How can an antibody grip a surface where positively charged side chains lie among exposed hydrophobic ones? Charges are costly to take out of water, while hydrophobic groups need a close fit. This site on human Group IID secretory phospholipase A2 presents both.

Target sequence: GILNLNKMVKQVTGKMPILSYWPYGCHCGLGGRGQPKDATDWCCQTHDCCYDHLKTQGCSIYKDYYRYNFSQGNIHCSDKGSWCEQQLCACDKEVAFCLKRNLDTYQKRLRFYWRPHCRGQTPGC

Starting antibody Fv: VH: QVQLQQSGPRLVRPSQTLSLTCAISGDSISSLYPEWSWIRQSPSRGLEWLGRTIYFGGWYNDYAVSVKSRITVNPDTSRNQFTLQLNSVTPEDTALYYCARPASDENNERRLYWGQGTLVTVSS VL: QSALTQPASVSGSPGQSITISCTGTSSDVEISDVASWYQQHPDKAPKVLLYDVSKRASGVSSRFSGSKSGNTASLTISGLQAEDQADYHCSSEDDDLRLVFGGGTKLTVL

None of these antibodies has been made or assayed, so every structure and outcome is a prediction. Numbering is sequential along each chain, and the CDRs are the antibody's binding loops. Each design is built on the best design so far and compared with it.

## Design 1

What comes of three new tyrosines, heavy-chain Ser104Tyr and light-chain Asp33Tyr/Asp96Tyr? Predicted binding is much weaker. The serine, in CDR-H3, packs against target Phe112 and hydrogen-bonds to its backbone, while both aspartates only graze the target. A ring may not fit in the serine's place, but the new complex is too uncertain to tell.

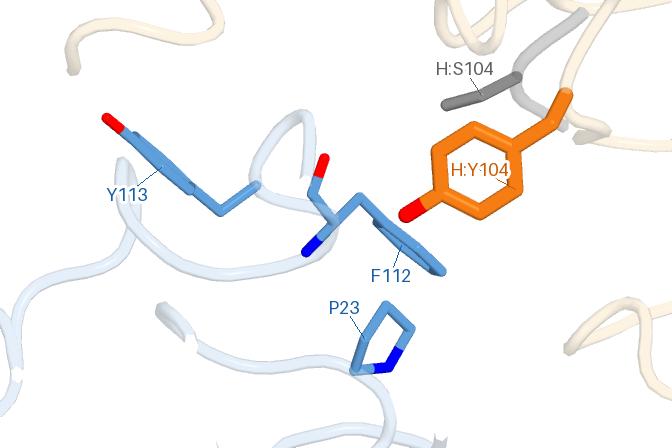
Heavy-chain Ser104Tyr near target Pro23, Phe112 and Tyr113, with the old side chain gray, the new one orange and target residues blue. Dashes in these pictures mark polar contacts in a single prediction; the discussion ignores those that don't recur across predictions.

## Design 2

Does lengthening a CDR-L1 acid with light-chain Asp33Glu matter? Computed binding hardly moves. Glutamate reaches target Lys108 and Arg109 for packing and hydrogen bonds, but lost heavy-chain contacts with target Ile18 and Leu30 may offset this.

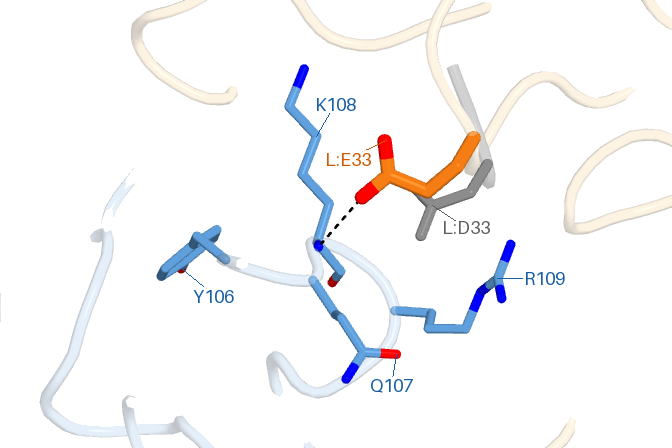
Light-chain Asp33Glu beside target Lys108 and Arg109.

## Design 3

How do heavy-chain Tyr33Trp/Asn108Met and light-chain Leu97Trp fare? Predicted affinity stays about level. The heavy-chain edits give up hydrogen bonds, though the CDR-H1 tryptophan adds packing against target Phe112 and Arg115. The CDR-L3 tryptophan keeps leucine's contacts with target Leu19, Lys108 and Arg111, suggesting room for bulk there.

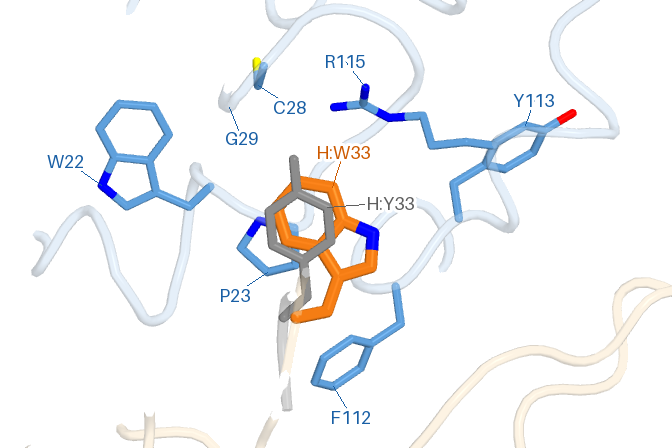
Heavy-chain Tyr33Trp among target Trp22, Pro23, Phe112 and Arg115.

## Design 4

What about heavy-chain Tyr33Arg/Glu106Lys with light-chain Leu97Val? The result is a large predicted loss. The original residues meet target Trp22, Trp114 and Leu19, respectively, so three parts of the interface change at once. No dependable structure emerges to separate their effects.

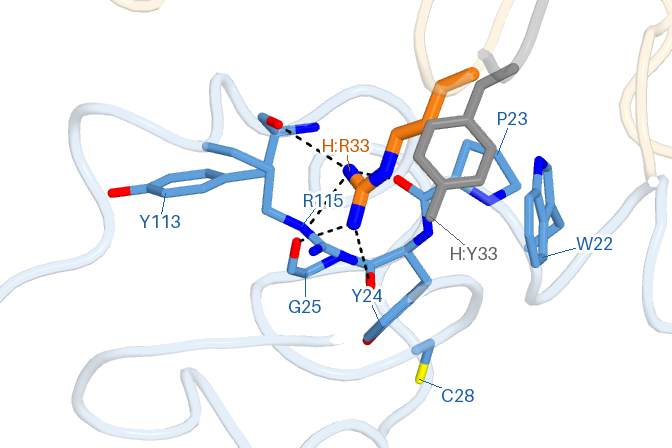
Heavy-chain Tyr33Arg near target Trp22, Pro23 and Arg115.

## Design 5

And if heavy-chain Tyr33Arg comes with light-chain Ser32Asp? Expected affinity is essentially unchanged. Arginine hydrogen-bonds to the backbone of target Pro23 and Tyr113, and the CDR-L1 aspartate forms a salt bridge with target Lys108. Meanwhile heavy-chain Asn108 loses contacts with target Tyr113 and Trp114, perhaps cancelling the benefit.

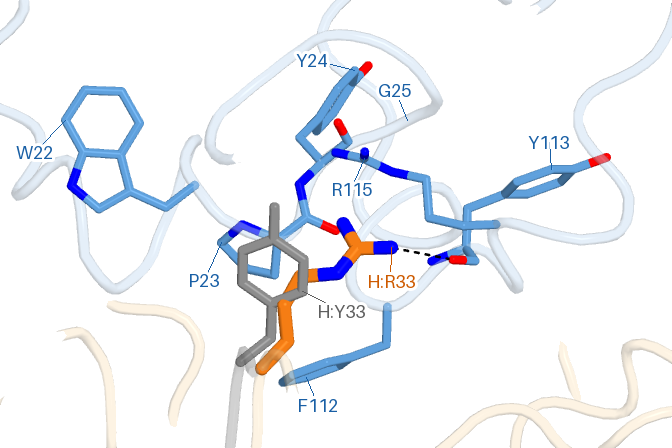
Heavy-chain Tyr33Arg with target Pro23, Phe112, Tyr113 and Arg115.

## Design 6

What follows from heavy-chain Arg110Glu and light-chain Asp94Gln? Computed binding drops sharply, and the antibody cannot be placed reliably. The original arginine, in CDR-H3, lies against target Arg109 and hydrogen-bonds to the backbone of target Arg111. Glutamate cannot donate that bond, which may matter more than its complementary charge.

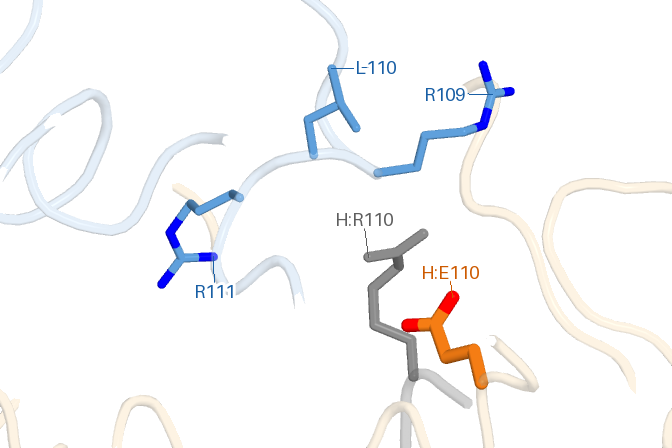
Heavy-chain Arg110Glu beside target Arg109, Leu110 and Arg111.

## Design 7

Where do heavy-chain Glu106Gly and light-chain Ser32Tyr/Val34Asp lead? This design is predicted to bind far worse. Beforehand, the glutamate rests on target Trp114, the serine on target Lys108, and the valine on target Lys108 and Arg109. Disrupted packing is a plausible cause, though the new contacts are unresolved.

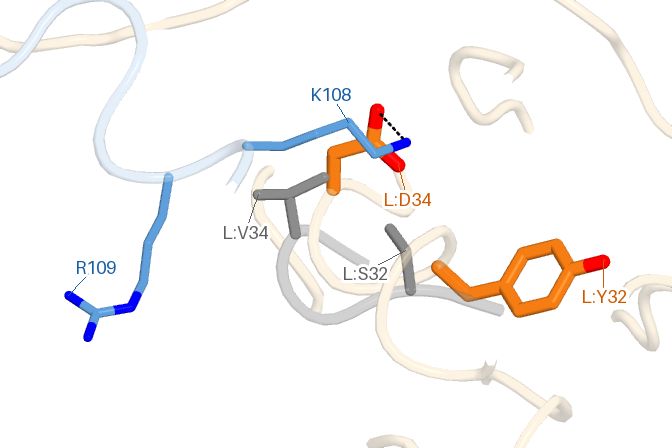
Light-chain Ser32Tyr/Val34Asp beside target Lys108 and Arg109.

## Design 8

What does light-chain Leu97Gly do alone? It is expected to reduce affinity greatly. Leucine nestles among target Leu19, Ser20, Lys108 and Arg111, where even the charged residues offer hydrocarbon stems. Glycine probably leaves a cavity, although its complex cannot be modelled with confidence.

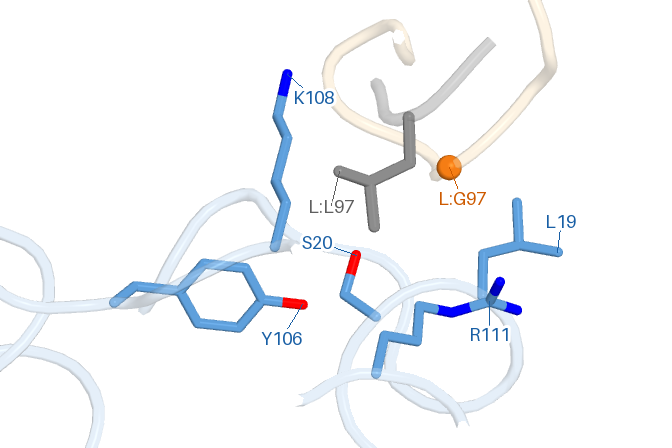
Light-chain Leu97Gly among target Leu19, Ser20, Lys108 and Arg111.

## Design 9

How does pairing heavy-chain Tyr60Val with light-chain Val34Gln turn out? Predicted binding is far weaker, and the starting antibody remains the best design so far. The pair removes a CDR-H2 ring from target Ile18 and replaces a compact hydrophobic contact with target Lys108 and Arg109 by a longer, polar side chain. Either could be responsible, and there is no trustworthy structure to decide.

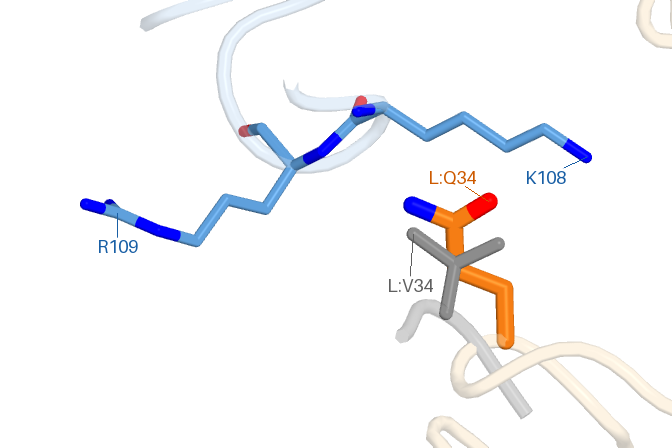
Light-chain Val34Gln next to target Lys108 and Arg109.

## Design 10

What is the effect of heavy-chain Pro102Leu/Asp105Asn in CDR-H3? It brings a large predicted gain, and both edits carry forward. Leucine presses against target Phe112, which proline only brushes, and heavy-chain Arg110 also gains contact with that residue. Asparagine, like aspartate, stays at the fringe of target Trp114. Better burial of the phenylalanine may outweigh the hydrogen bonds that heavy-chain Tyr33 loses, but neither edit is tested alone.

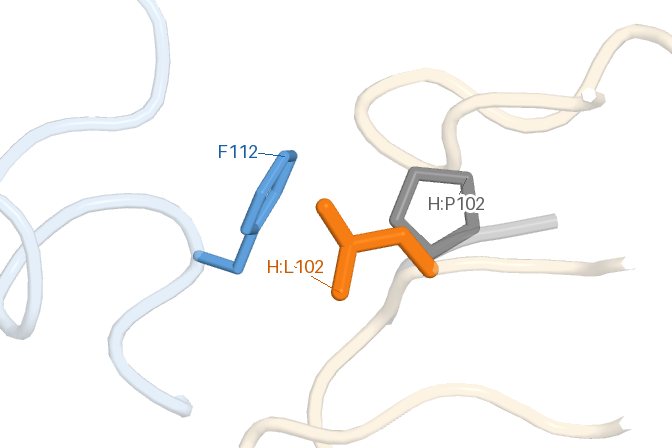
Heavy-chain Pro102Leu beside target Phe112.

## Design 11

Do heavy-chain Tyr60Phe/Asn107Arg and light-chain Ser32Asp shift the balance? Computed binding goes down. Phenylalanine keeps tyrosine's packing against target Met16, Ile18 and Leu19, arginine remains peripheral near target His117, and aspartate pairs with target Lys108. Some light-chain packing disappears elsewhere, but the contacts offer no clear explanation.

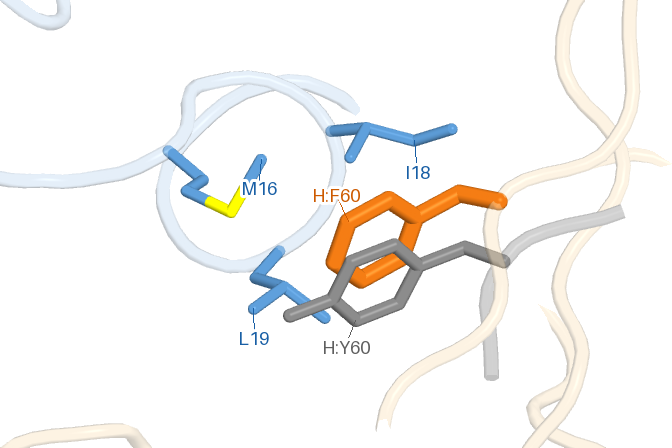
Heavy-chain Tyr60Phe against target Met16, Ile18 and Leu19.

## Design 12

What happens with heavy-chain Pro34His/Tyr60Phe? The predicted loss is large. Neither proline nor histidine holds a steady target contact, and phenylalanine keeps tyrosine's partners. The effect may be indirect, since neighbouring heavy-chain Glu35 loses its salt bridge to target Arg111 and its packing against target Phe112.

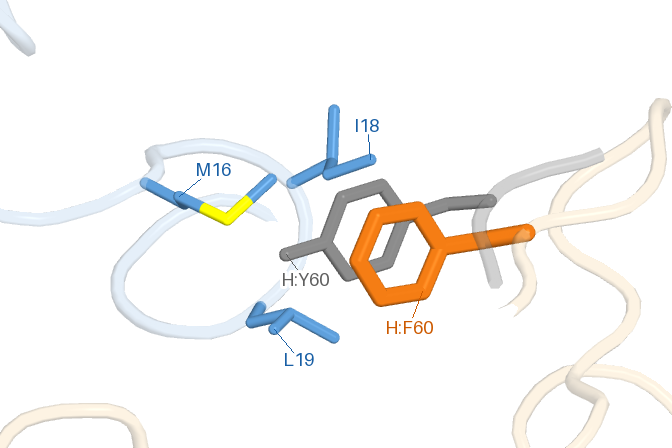
Heavy-chain Tyr60Phe with target Met16, Ile18 and Leu19.

## Design 13

How does light-chain Leu97Val behave by itself? It is predicted to bind much worse. Valine still touches target Leu19 but no longer reaches target Ser20, Lys108 or Arg111, and the salt bridge from heavy-chain Glu35 disappears. Together with the glycine result, this suggests that the position needs reach as well as hydrophobicity.

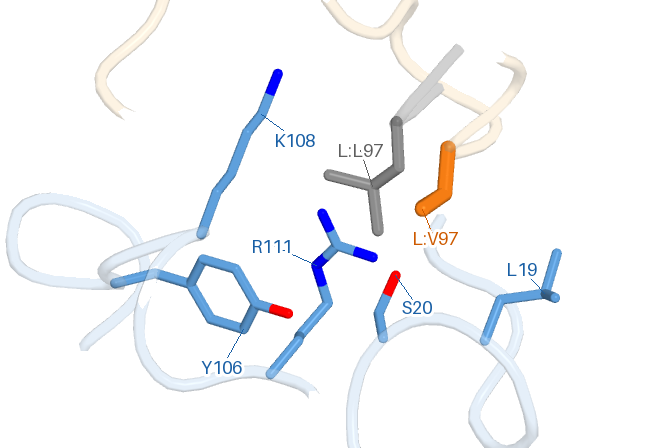
Light-chain Leu97Val among target Leu19, Ser20, Lys108 and Arg111.

## Design 14

What if heavy-chain Tyr60Phe is joined only by light-chain Ser32Asp? Predicted binding is probably weaker. The ring's packing persists and the salt bridge to target Lys108 forms, but heavy-chain Arg110 loses its hydrogen bond to the backbone of target Arg111. Every design with this phenylalanine trends downward, hinting that tyrosine's hydroxyl matters, though the edit is never isolated.

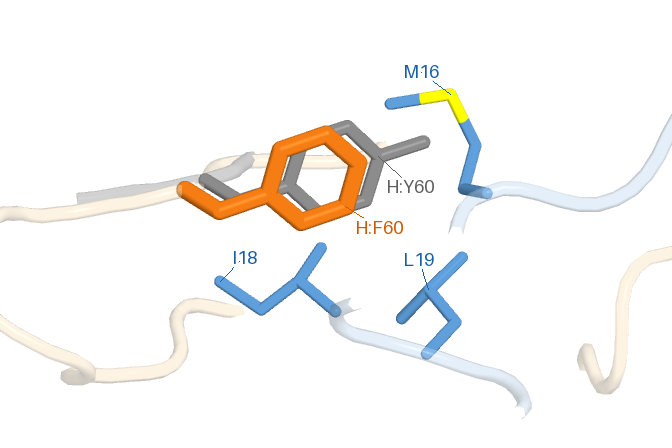
Heavy-chain Tyr60Phe alongside target Met16, Ile18 and Leu19.

## Design 15

How do heavy-chain Tyr33Arg/Asn108Gly and light-chain Ser32Asp act together? They are expected to enhance affinity, and all three are kept. Where tyrosine only packs against target Pro23 and Phe112, arginine also hydrogen-bonds to the backbone of target Pro23, Gly25, Cys28 and Tyr113. Its guanidinium group suits backbone carbonyls, apparently despite nearby target Arg115. Aspartate adds the salt bridge to target Lys108, while glycine gives up asparagine's hold on target Tyr113 and Trp114. The arginine and aspartate make no net difference in Design 5, so the gain may depend on the glycine or the earlier CDR-H3 edits.

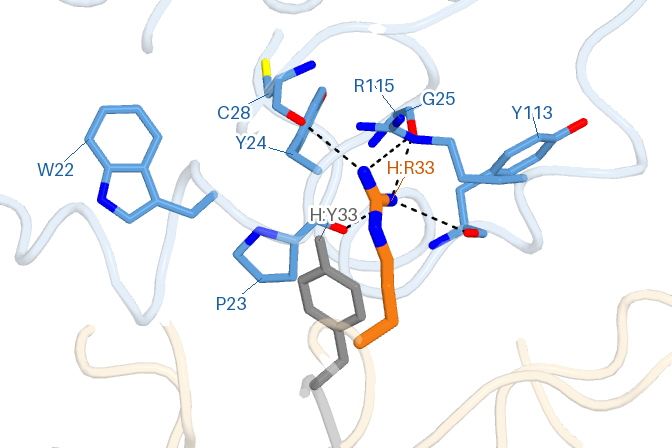
Heavy-chain Tyr33Arg among target Pro23, Gly25, Cys28, Tyr113 and Arg115.

## Design 16

What does heavy-chain Pro34His do on its own? Computed binding goes up, making this the best design so far. Both residues merely skim target Phe112, and a backbone hydrogen bond from heavy-chain Glu106 to target His117 is lost, so contacts do not explain the gain. Replacing proline may let CDR-H1 settle around the adjacent arginine, which Design 12 lacks.

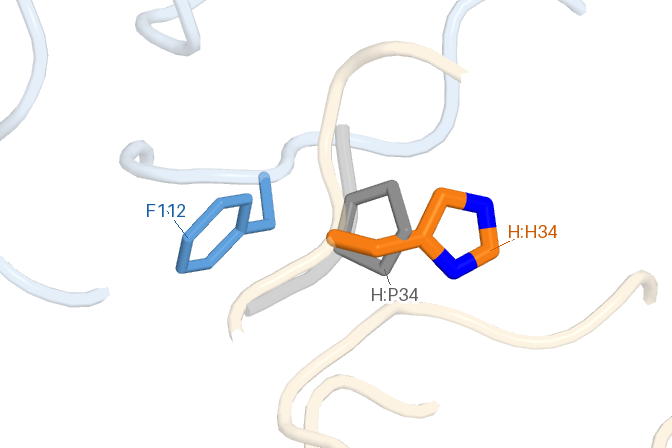
Heavy-chain Pro34His near target Phe112.

## Design 17

What results from heavy-chain Leu32Gly/Arg33Tyr with light-chain Leu97Asp? Predicted affinity falls steeply. Glycine gives up a marginal contact with target Leu30, and tyrosine forfeits arginine's bonds to the target backbone. Aspartate gains salt bridges to target Lys108 and Arg111, but light-chain Asp32 loses its own. Burying an acid may cost more than these pairings return, though the heavy-chain edits could also account for the loss.

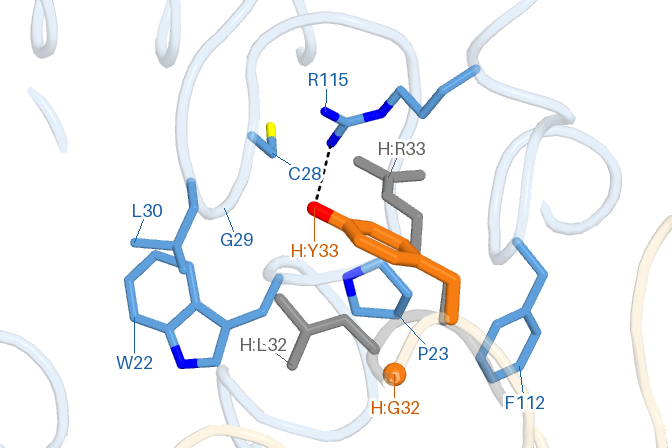
Heavy-chain Leu32Gly/Arg33Tyr near target Pro23, Leu30 and Arg115.

## Design 18

Does heavy-chain Ala103Gly/Gly108Asn/Arg111Tyr change anything? Predicted binding is about the same, and the edits are not kept. Asparagine restores contacts with target Tyr113, Trp114 and His117, while the other two positions have little or no contact before or after. The restored contacts therefore seem dispensable, unless the accompanying edits mask their value.

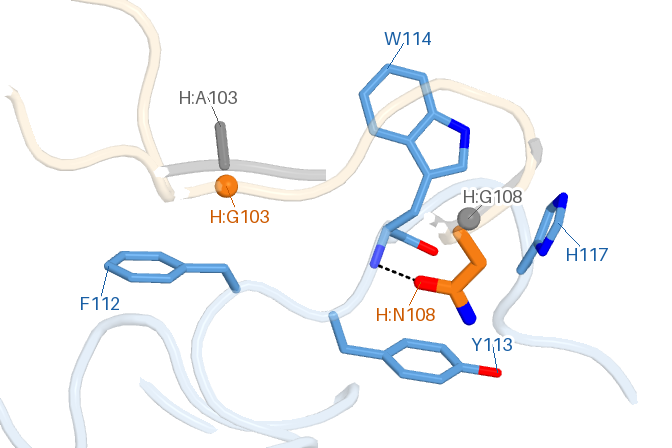
Heavy-chain Ala103Gly/Gly108Asn with target Phe112, Tyr113, Trp114 and His117.

## What the predictions favor

Design 16 is the overall best, with far stronger predicted binding than the start. It carries heavy-chain Tyr33Arg/Pro34His/Pro102Leu/Asp105Asn/Asn108Gly and light-chain Ser32Asp.

Its sequence: VH: QVQLQQSGPRLVRPSQTLSLTCAISGDSISSLRHEWSWIRQSPSRGLEWLGRTIYFGGWYNDYAVSVKSRITVNPDTSRNQFTLQLNSVTPEDTALYYCARLASNENGERRLYWGQGTLVTVSS VL: QSALTQPASVSGSPGQSITISCTGTSSDVEIDDVASWYQQHPDKAPKVLLYDVSKRASGVSSRFSGSKSGNTASLTISGLQAEDQADYHCSSEDDDLRLVFGGGTKLTVL

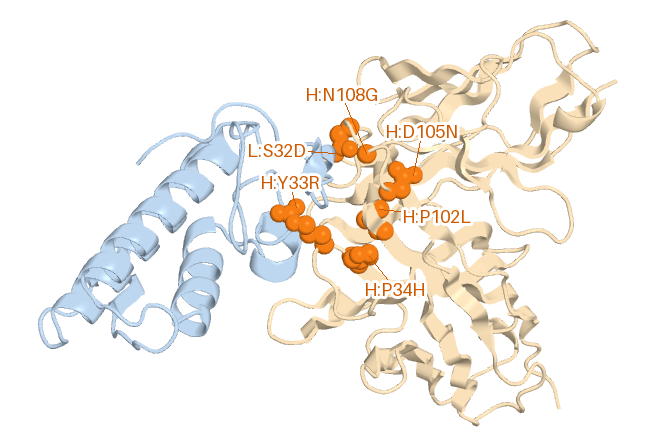
The whole final complex, with the target pale blue, the antibody pale orange and side chains that differ from the start as orange spheres.

The predictions favor covering the target's hydrophobic residues, with heavy-chain Leu102 on target Phe112 and heavy-chain Ile54, Phe56 and Tyr60 around target Ile18. In that setting they favor a long hydrogen-bond donor, heavy-chain Arg33, at the exposed backbone around target Pro23, with histidine next to it in the loop.

The target's basic stretch appears to want both charge pairing and packing. Heavy-chain Glu35 and light-chain Glu93 pair with target Arg111, and light-chain Asp32 with target Lys108. Light-chain position 97 calls for a substantial hydrophobic side chain such as leucine, or possibly tryptophan.

Shrinking that leucine is the clearest thing to avoid. Combined edits also counsel against enlarging heavy-chain Ser104, replacing heavy-chain Tyr60 or Arg110, or making light-chain Val34 polar. Even on this positive surface, the predictions favor adding an acid only where existing packing and hydrogen bonds are largely preserved.